The target is a DUF1918 domain-containing protein from Streptomyces.

Target sequence: MGQLIAVDRGDGTGCYYAVDTTTRQAVGEVIPSDVHRGHYRAGVYHPSRGVMFVKVSGSSESLVDLTQAGTENFTTVQEALAAISRNRPR

Starting antibody Fv, numbered sequentially along each chain: VH: QVQLVQSGAEVKKPGASVKVSCKASGYKFLFSTMHWVRQAPGQGLEWMGRIIISQGGTKYAPRLQDRVTMTRDTSTSTVYMELSSLRSEDTAVYYCARVFVRGSEVEFVWGQGTTVTVSS VL: DVVMTQSPLSLPVTLGQPASISCKSSQSLVNILGENLLNWFQQRPGQSPRRLIYKASNRFSGVPDRFSGSGSGTDFTLKISRVEAEDVGVYYCMQTLQTPYTFGQGTRLEIK

The two are predicted to dock like this:
């Protein structure tokens, strides 16, 4: 698993792909929150579950569907990228 | 349906400022990014910048960065573009364009345009 | 800035005949994922622009299949297989690889 970088999706939405620099594949996305101003969601591409979002509960993280609360925790793109990196499926 | 309605035509003198509004209808105002594009008479399109509605984060074309300000008012679903220190070459039709997600697709919807005329 | 150059700038076409519009960029529009970040818009007389093609070759929903986009890297083409009266207008390419986003000069399509 390589280091992740943020790549603008190029669709004008202000969203980023999280791209593995070794494989040159998108492994997730960073999405501006529609609920928490100035915050981001960290989306992880799961091979069997689709796009899953990092939920922060205290000191732990888990992958949940977008419909669950607690997914708008990241205040920078880099924090969201780090969360994607920690939660990538093996 | 999503519609964008812009404020009316403006006539300004050089050195003045103009503030164009763009009101979005549709319930997903916060899920979108608003772009501003202008078109001088008989000319092509020039991207001016964009604002991420939910965050208020802006990015401006470097040529305009010191003169343009984009803001939003989420309570009225309205985005504003203000251009200061107007010059005759700022005479153009100013368009807002909304980019948002609908299902699995990205949508790109344009306002009707606002004519700004700068004349001495 | 990425410079976008369209040709021709004026394109008279007989009704029912094909049309082809070229767009060239001053640098590759390919991102690290291999996507070509080139879009096409149509502006009919007196109207706002409307979307046609994204990522070089993908039609937006509701765009007739007589419109097709192709190309990669720095060279892109929009084709209309059989021009109809409602196709009159100005066509713009636009790159979204990097800000500032930039447009071609436009190609004015007319029925002769």
């Amino acid at each position: 698993m390589g280091q992740l970088i943020a790549v603008d999706r190029g669709d004008g939405t202000g969203c980023y792909y999280a791209v593995d620099t070794t494989t040159r594949q998108a492994v997730g996305e960073v999405i501006p929150s529609d609920v928490h101003r100035g915050h981001y969601r960290a989306g992880v591409y799961h091979p069997s579950r689709g796009v899953m979002f990092v939920k922060v509960s205290g000191s732990s993280e888990s992958l949940v569907d977008l419909t669950q609360a607690g997914t708008e925790n990241f205040t920078t793109v880099q924090e969201a990228l780090a969360a994607i990196s920690r939660n990538r499926p093996r | 349906q999503v519609q964008l309605v812009q404020s009316g035509a403006e006539v300004k003198k050089p050195g003045a400022s103009v503030k164009v509004s763009c009101k979005a209808s549709g319930y997903k105002f916060l899920f979108s990014t608003m772009h501003w594009v202008r078109q001088a008479p008989g000319q092509g399109l020039e991207w001016m910048g964009r604002i991420i509605i939910s965050q208020g984060g802006t990015k401006y074309a470097p040529r305009l960065q010191d003169r343009v300000t984009m803001t939003r008012d989420t309570s009225t679903s309205t985005v504003y573009m203000e251009l200061s220190s107007l010059r005759s070459e700022d005479t153009a039709v100013y368009y807002c364009a909304r980019v948002f997600v609908r299902g699995s697709e990205v949508e790109f919807v344009w306002g009707q345009g606002t004519t700004v005329t700068v004349s001495s | 800035d990425v410079v976008m150059t369209q040709s021709p700038l004026s394109l008279p076409v007989t009704l029912g005949q094909p049309a082809s519009i070229s767009c060239k960029s001053s640098q590759s529009l390919v991102n690290i994922l291999g996507e070509n970040l080139l879009n096409w818009f149509q502006q009919r007389p007196g109207q706002s622009p409307r979307r046609l093609i994204y990522k070089a070759s993908n039609r937006f929903s509701g765009v007739p299949d007589r419109f097709s986009g192709s190309g990669s890297g720095t060279d892109f083409t929009l084709k209309i297989s059989r021009v109809e009266a409602e196709d009159v207008g100005v066509y713009y390419c636009m790159q979204t690889l990097q800000t500032p986003y930039t447009f071609g000069q436009g190609t004015r399509l007319e029925i002769k």

Nothing here is measured; all structures and outcomes are computed predictions.

The first design changes V to R at heavy position 101, in CDR-H3. The predicted effect is stronger binding than the starting antibody, the initial reference. Valine has no stable contact, whereas arginine reaches target T13 and forms a salt bridge with E29, apparently outweighing repulsion from target R9. This design becomes the reference.

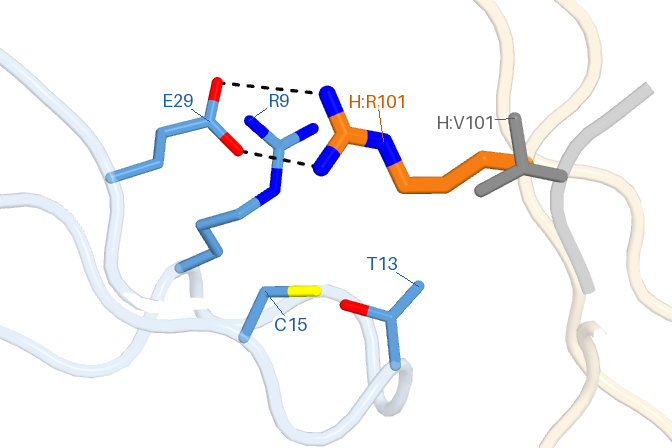
V to R at heavy position 101, with the old side chain gray, the new orange, and target R9, T13, C15 and E29 blue. Each close-up shows one of several predicted models, with close polar atoms joined by dashes; the text counts only contacts that most of the models share.

Carrying I to T at heavy position 52 and G to K at heavy position 56, both in CDR-H2, the antibody is predicted to bind far more weakly than the reference. Heavy I52 rests against target P32, while heavy G56 has no lasting contact. Losing hydrophobic packing may matter, but the substitutions are not separated and the variant cannot be placed reliably.

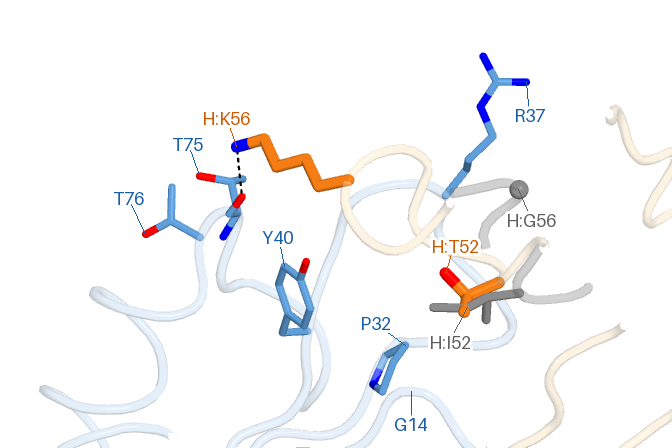
I to T at heavy position 52 and G to K at 56, with target P32, R37 and Y40.

With L to Y at light position 33, in CDR-L1, binding is expected to decrease sharply. Leucine nestles among target strand residues Y17, V19, Q25 and A26. The larger ring may not fit there, though no dependable structure shows this.

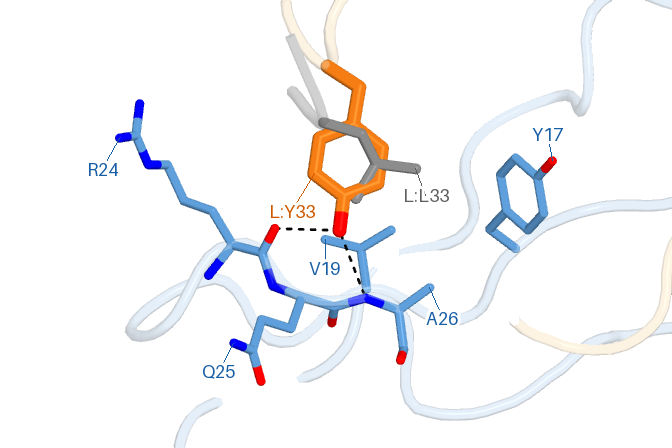
L to Y at light position 33, with target Y17, V19, Q25 and A26.

For Y to H at light position 101, in CDR-L3, the prediction is essentially no change. Tyrosine only grazes target D8 and G12, and histidine makes no stable contact, suggesting there is little to lose. The reference keeps tyrosine.

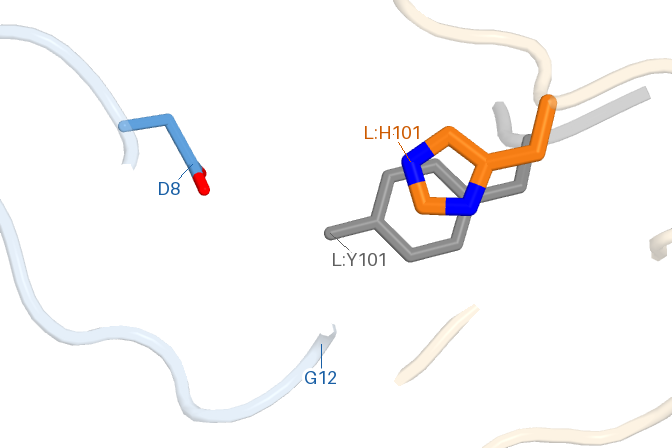
Y to H at light position 101, with target D8 and G12.

The likely effect of T to L at heavy position 33, in CDR-H1, with Y to K at light position 101 is a drop in predicted affinity. Leucine still touches target T13 but lacks the hydroxyl that lets threonine hydrogen-bond to its backbone. The lysine finds no partner, while heavy L30 gains contact with target R41. The missing bond is a plausible cause, though not isolated.

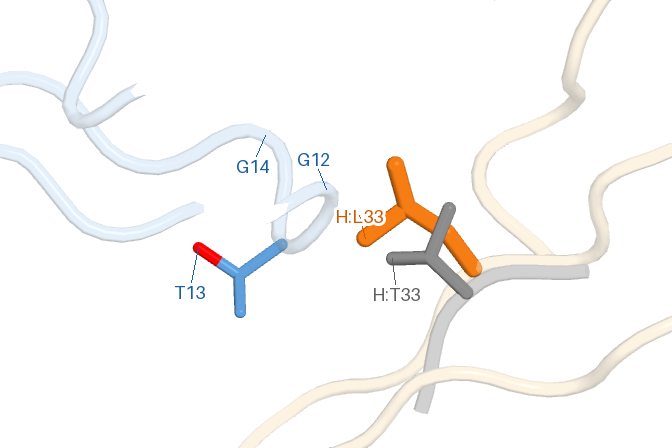
T to L at heavy position 33, with target G12, T13 and G14.

Carrying K to T at light position 55, in CDR-L2, the antibody is predicted to be a much weaker binder. In the reference, lysine only brushes target R9 and Y17, and the variant has no trustworthy placement. The contacts do not explain so large a loss.

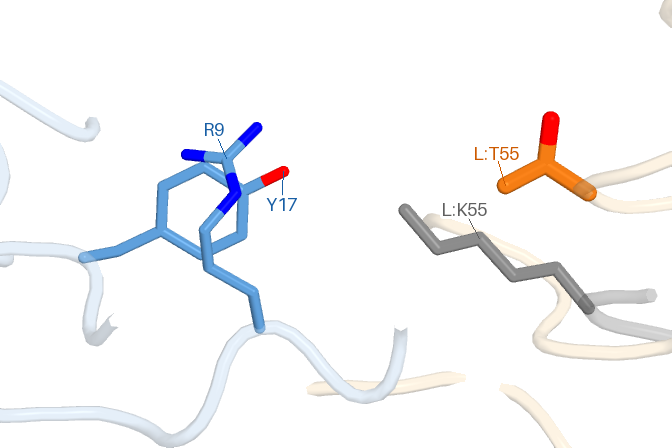
K to T at light position 55, with target R9 and Y17.

With I to A at heavy position 53 and Q to S at heavy position 55, binding is expected to decrease. The isoleucine has no stable contact, while the glutamine lies against target G38. Serine may be too short, or alanine may support CDR-H2 less well; the modelled complex is too uncertain to tell.

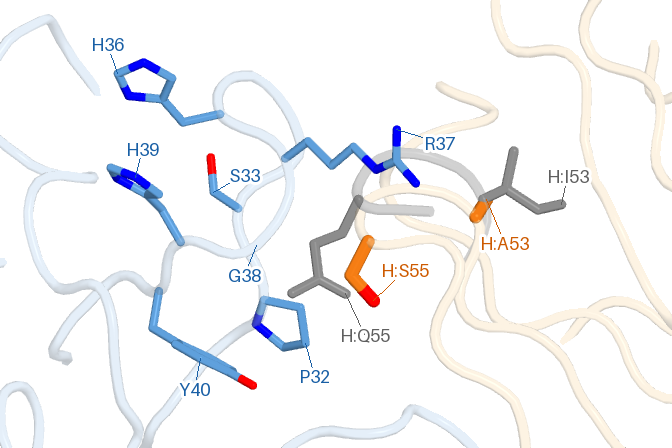
I to A at heavy position 53 and Q to S at 55, with target P32, G38 and Y40.

The prediction for N to Y at light position 31, in CDR-L1, is a loss. Asparagine skims target V7, whereas tyrosine hydrogen-bonds to the target D8 backbone and leans on R9 and G10. However, heavy H35, I52 and S54 lose their packing against target G12, P32 and D34, respectively. The local gain seems to cost the heavy chain its fit.

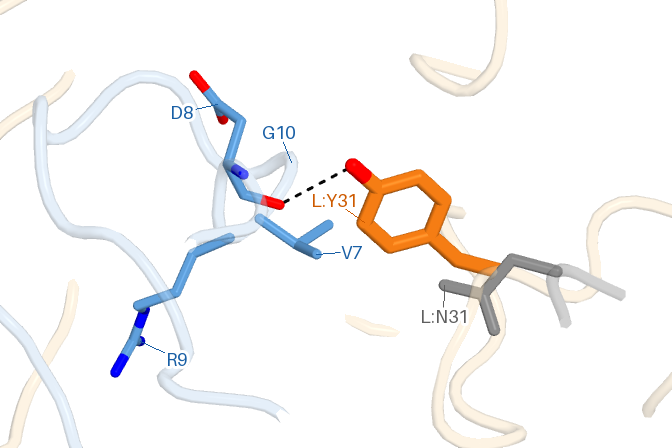
N to Y at light position 31, old binder overlaid on the new pose, with target V7 through G10.

The likely effect of T to H at heavy position 33 is a large drop in predicted affinity. Threonine sits against target T13 and hydrogen-bonds to its backbone. No reliable structure emerges for histidine, but this result and the leucine design suggest that a small hydroxyl side chain suits this target loop.

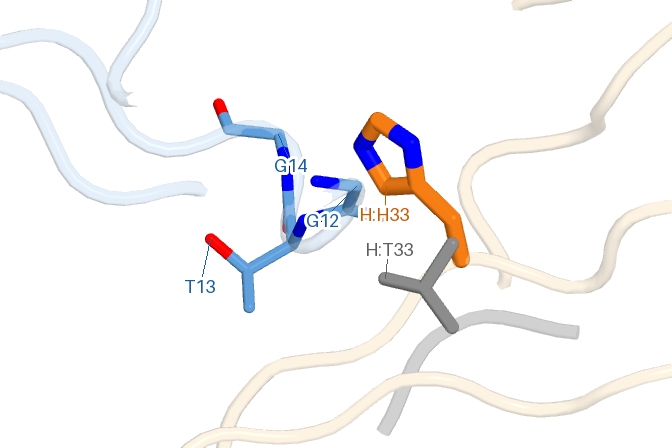
T to H at heavy position 33, with target G12, T13 and G14.

Carrying F to G at heavy position 31, in CDR-H1, the antibody is predicted to bind more strongly. Phenylalanine only grazes target D34, while glycine lightly touches target T13, C15, I31, P32 and D34. Removing a bulky, little-used ring may let the loop settle closer. Glycine joins heavy R101 in the reference.

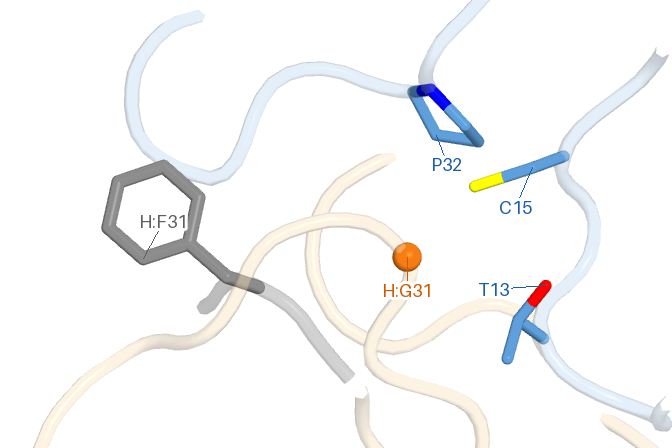
F to G at heavy position 31, old binder overlaid on the new pose, with target T13, C15 and P32.

With S to N at heavy position 54 and F to Y at heavy position 108, binding is expected to increase. In CDR-H2, asparagine stays against target D34 and hydrogen-bonds to its backbone, replacing serine's bond to target S33. In CDR-H3, tyrosine's hydroxyl turns a faint contact with target D11 into a hydrogen bond to its backbone. Heavy T33 shifts its bond from target T13 to G12, and heavy Q55 gains a backbone-to-backbone bond with target G38. Either substitution could be responsible, and both enter the reference.

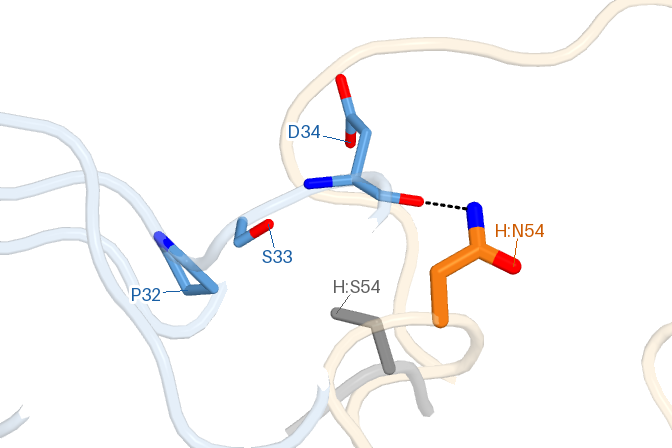
S to N at heavy position 54, with target P32, S33 and D34.

For G to Q at heavy position 31, the prediction is no appreciable change. Where glycine touches lightly, glutamine fits against target T13, C15 and I31 and hydrogen-bonds to the T13 backbone. Heavy V106 loses contact with target D11, perhaps offsetting this. The position evidently has room for a flexible side chain, but the reference keeps glycine.

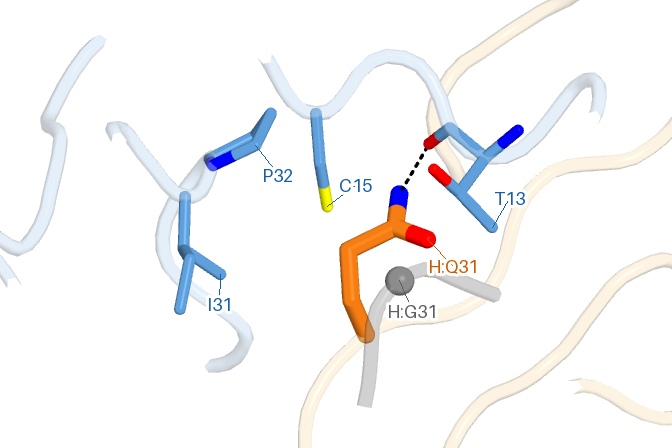
G to Q at heavy position 31, with target T13, C15, I31 and P32.

The likely effect of I to Y at heavy position 52 is a steep fall in computed affinity. Tyrosine meets target G14 instead of P32. Light E35 gains a hydrogen bond to target Y17, while light K55 comes near the similarly charged target R9. Together with the threonine design, this suggests that target P32 needs a well-fitting aliphatic partner.

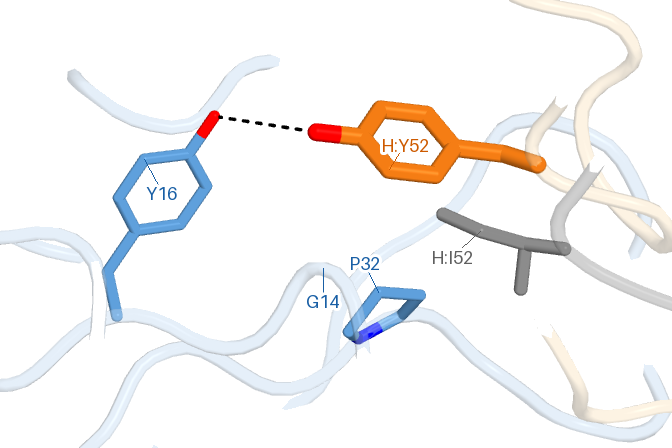
I to Y at heavy position 52, with target G14, Y16 and P32.

Carrying L to D at heavy position 30 and L to Q at light position 33, the antibody is predicted to bind much more weakly. Heavy L30 only skims target D34 and R41, whereas light L33 sits against target Y17, V19 and Q25. A polar amide may suit that largely hydrophobic patch poorly, and aspartate could repel target D34. Without a dependable structure or separate variants, neither can be singled out.

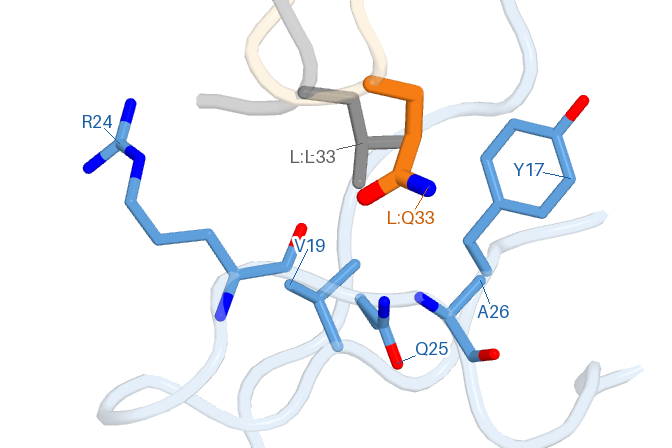
L to Q at light position 33, with target Y17, V19 and Q25.

With I to L at light position 32, in CDR-L1, binding is expected to stay level. Leucine retains contact with target V7 and V19 and trades R24 for I5. These strands seem to accept either hydrophobic shape. Isoleucine stays in the reference.

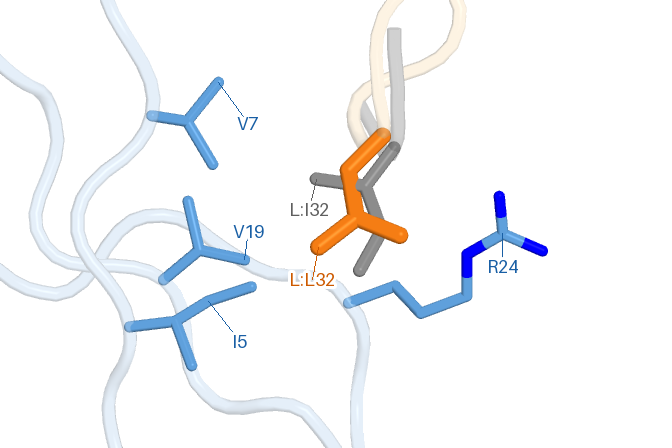
I to L at light position 32, with target I5, V7, V19 and R24.

The prediction for R to N at heavy position 50, in CDR-H2, is a loss. Arginine just reaches target G14, and asparagine has no stable contact. Heavy K59 gains a salt bridge with target D8 and light L37 meets target G10, so the contacts leave the decline unexplained.

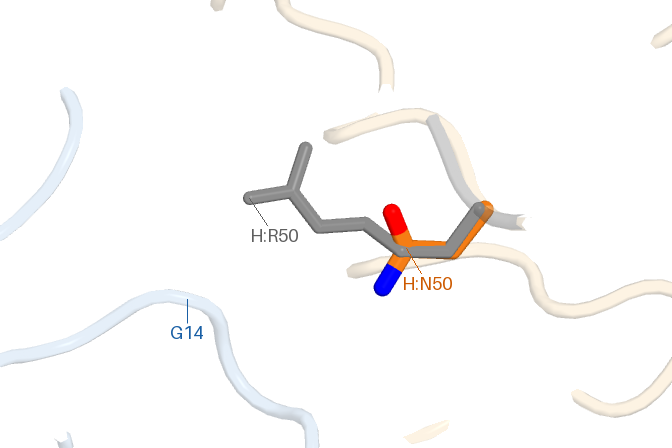
R to N at heavy position 50, with target G14.

The likely effect of G to Q at heavy position 31 with N to Y at light position 31 is a large loss of predicted affinity. Tyrosine again bonds to the target D8 backbone, and glutamine now lies against target D34. Heavy I52 leaves target P32, and heavy N54 loses its bond to target D34. The single substitutions point toward tyrosine as the main liability, possibly because it shifts the whole antibody.

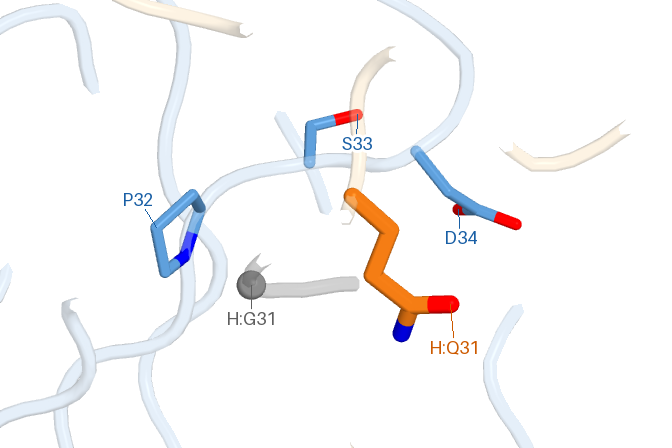
G to Q at heavy position 31, old binder overlaid on the new pose, with target P32, S33 and D34.

The best design carries four heavy-chain substitutions: F to G at position 31, S to N at position 54, V to R at position 101 and F to Y at position 108. It is predicted to bind far better than the starting antibody, with moderate confidence in the modelled interface.

Final sequence: VH: QVQLVQSGAEVKKPGASVKVSCKASGYKFLGSTMHWVRQAPGQGLEWMGRIIINQGGTKYAPRLQDRVTMTRDTSTSTVYMELSSLRSEDTAVYYCARVFRRGSEVEYVWGQGTTVTVSS VL: DVVMTQSPLSLPVTLGQPASISCKSSQSLVNILGENLLNWFQQRPGQSPRRLIYKASNRFSGVPDRFSGSGSGTDFTLKISRVEAEDVGVYYCMQTLQTPYTFGQGTRLEIK

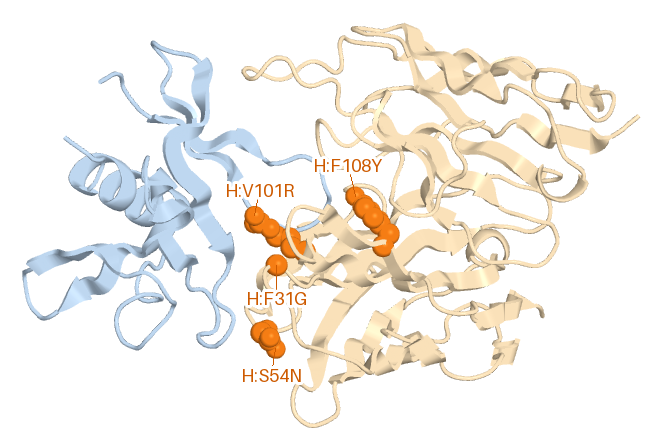
The final complex, with the target pale blue, the binder pale orange and side chains differing from the start as orange spheres.

The predictions favor a binder that hydrogen-bonds to the backbone of the target's loops. Light T96, heavy Y108, heavy T33 and heavy H35 engage target G10 through G12, while heavy N54 and Q55 engage target D34 and G38. They also favor a long, positive side chain at heavy position 101 to reach target E29. Aliphatic residues supply the packing: heavy I52 against target P32, and light L33, beside I or L at light position 32, against the strands around target V19. Heavy position 31 accepts glycine or glutamine, and heavy R50 and light K55 appear worth keeping despite their slight contacts.

The predictions disfavor the aromatic residues tried at heavy positions 31, 33 and 52 and light positions 31 and 33, and new local contacts that come at the expense of the heavy chain's hold on target P32 and D34.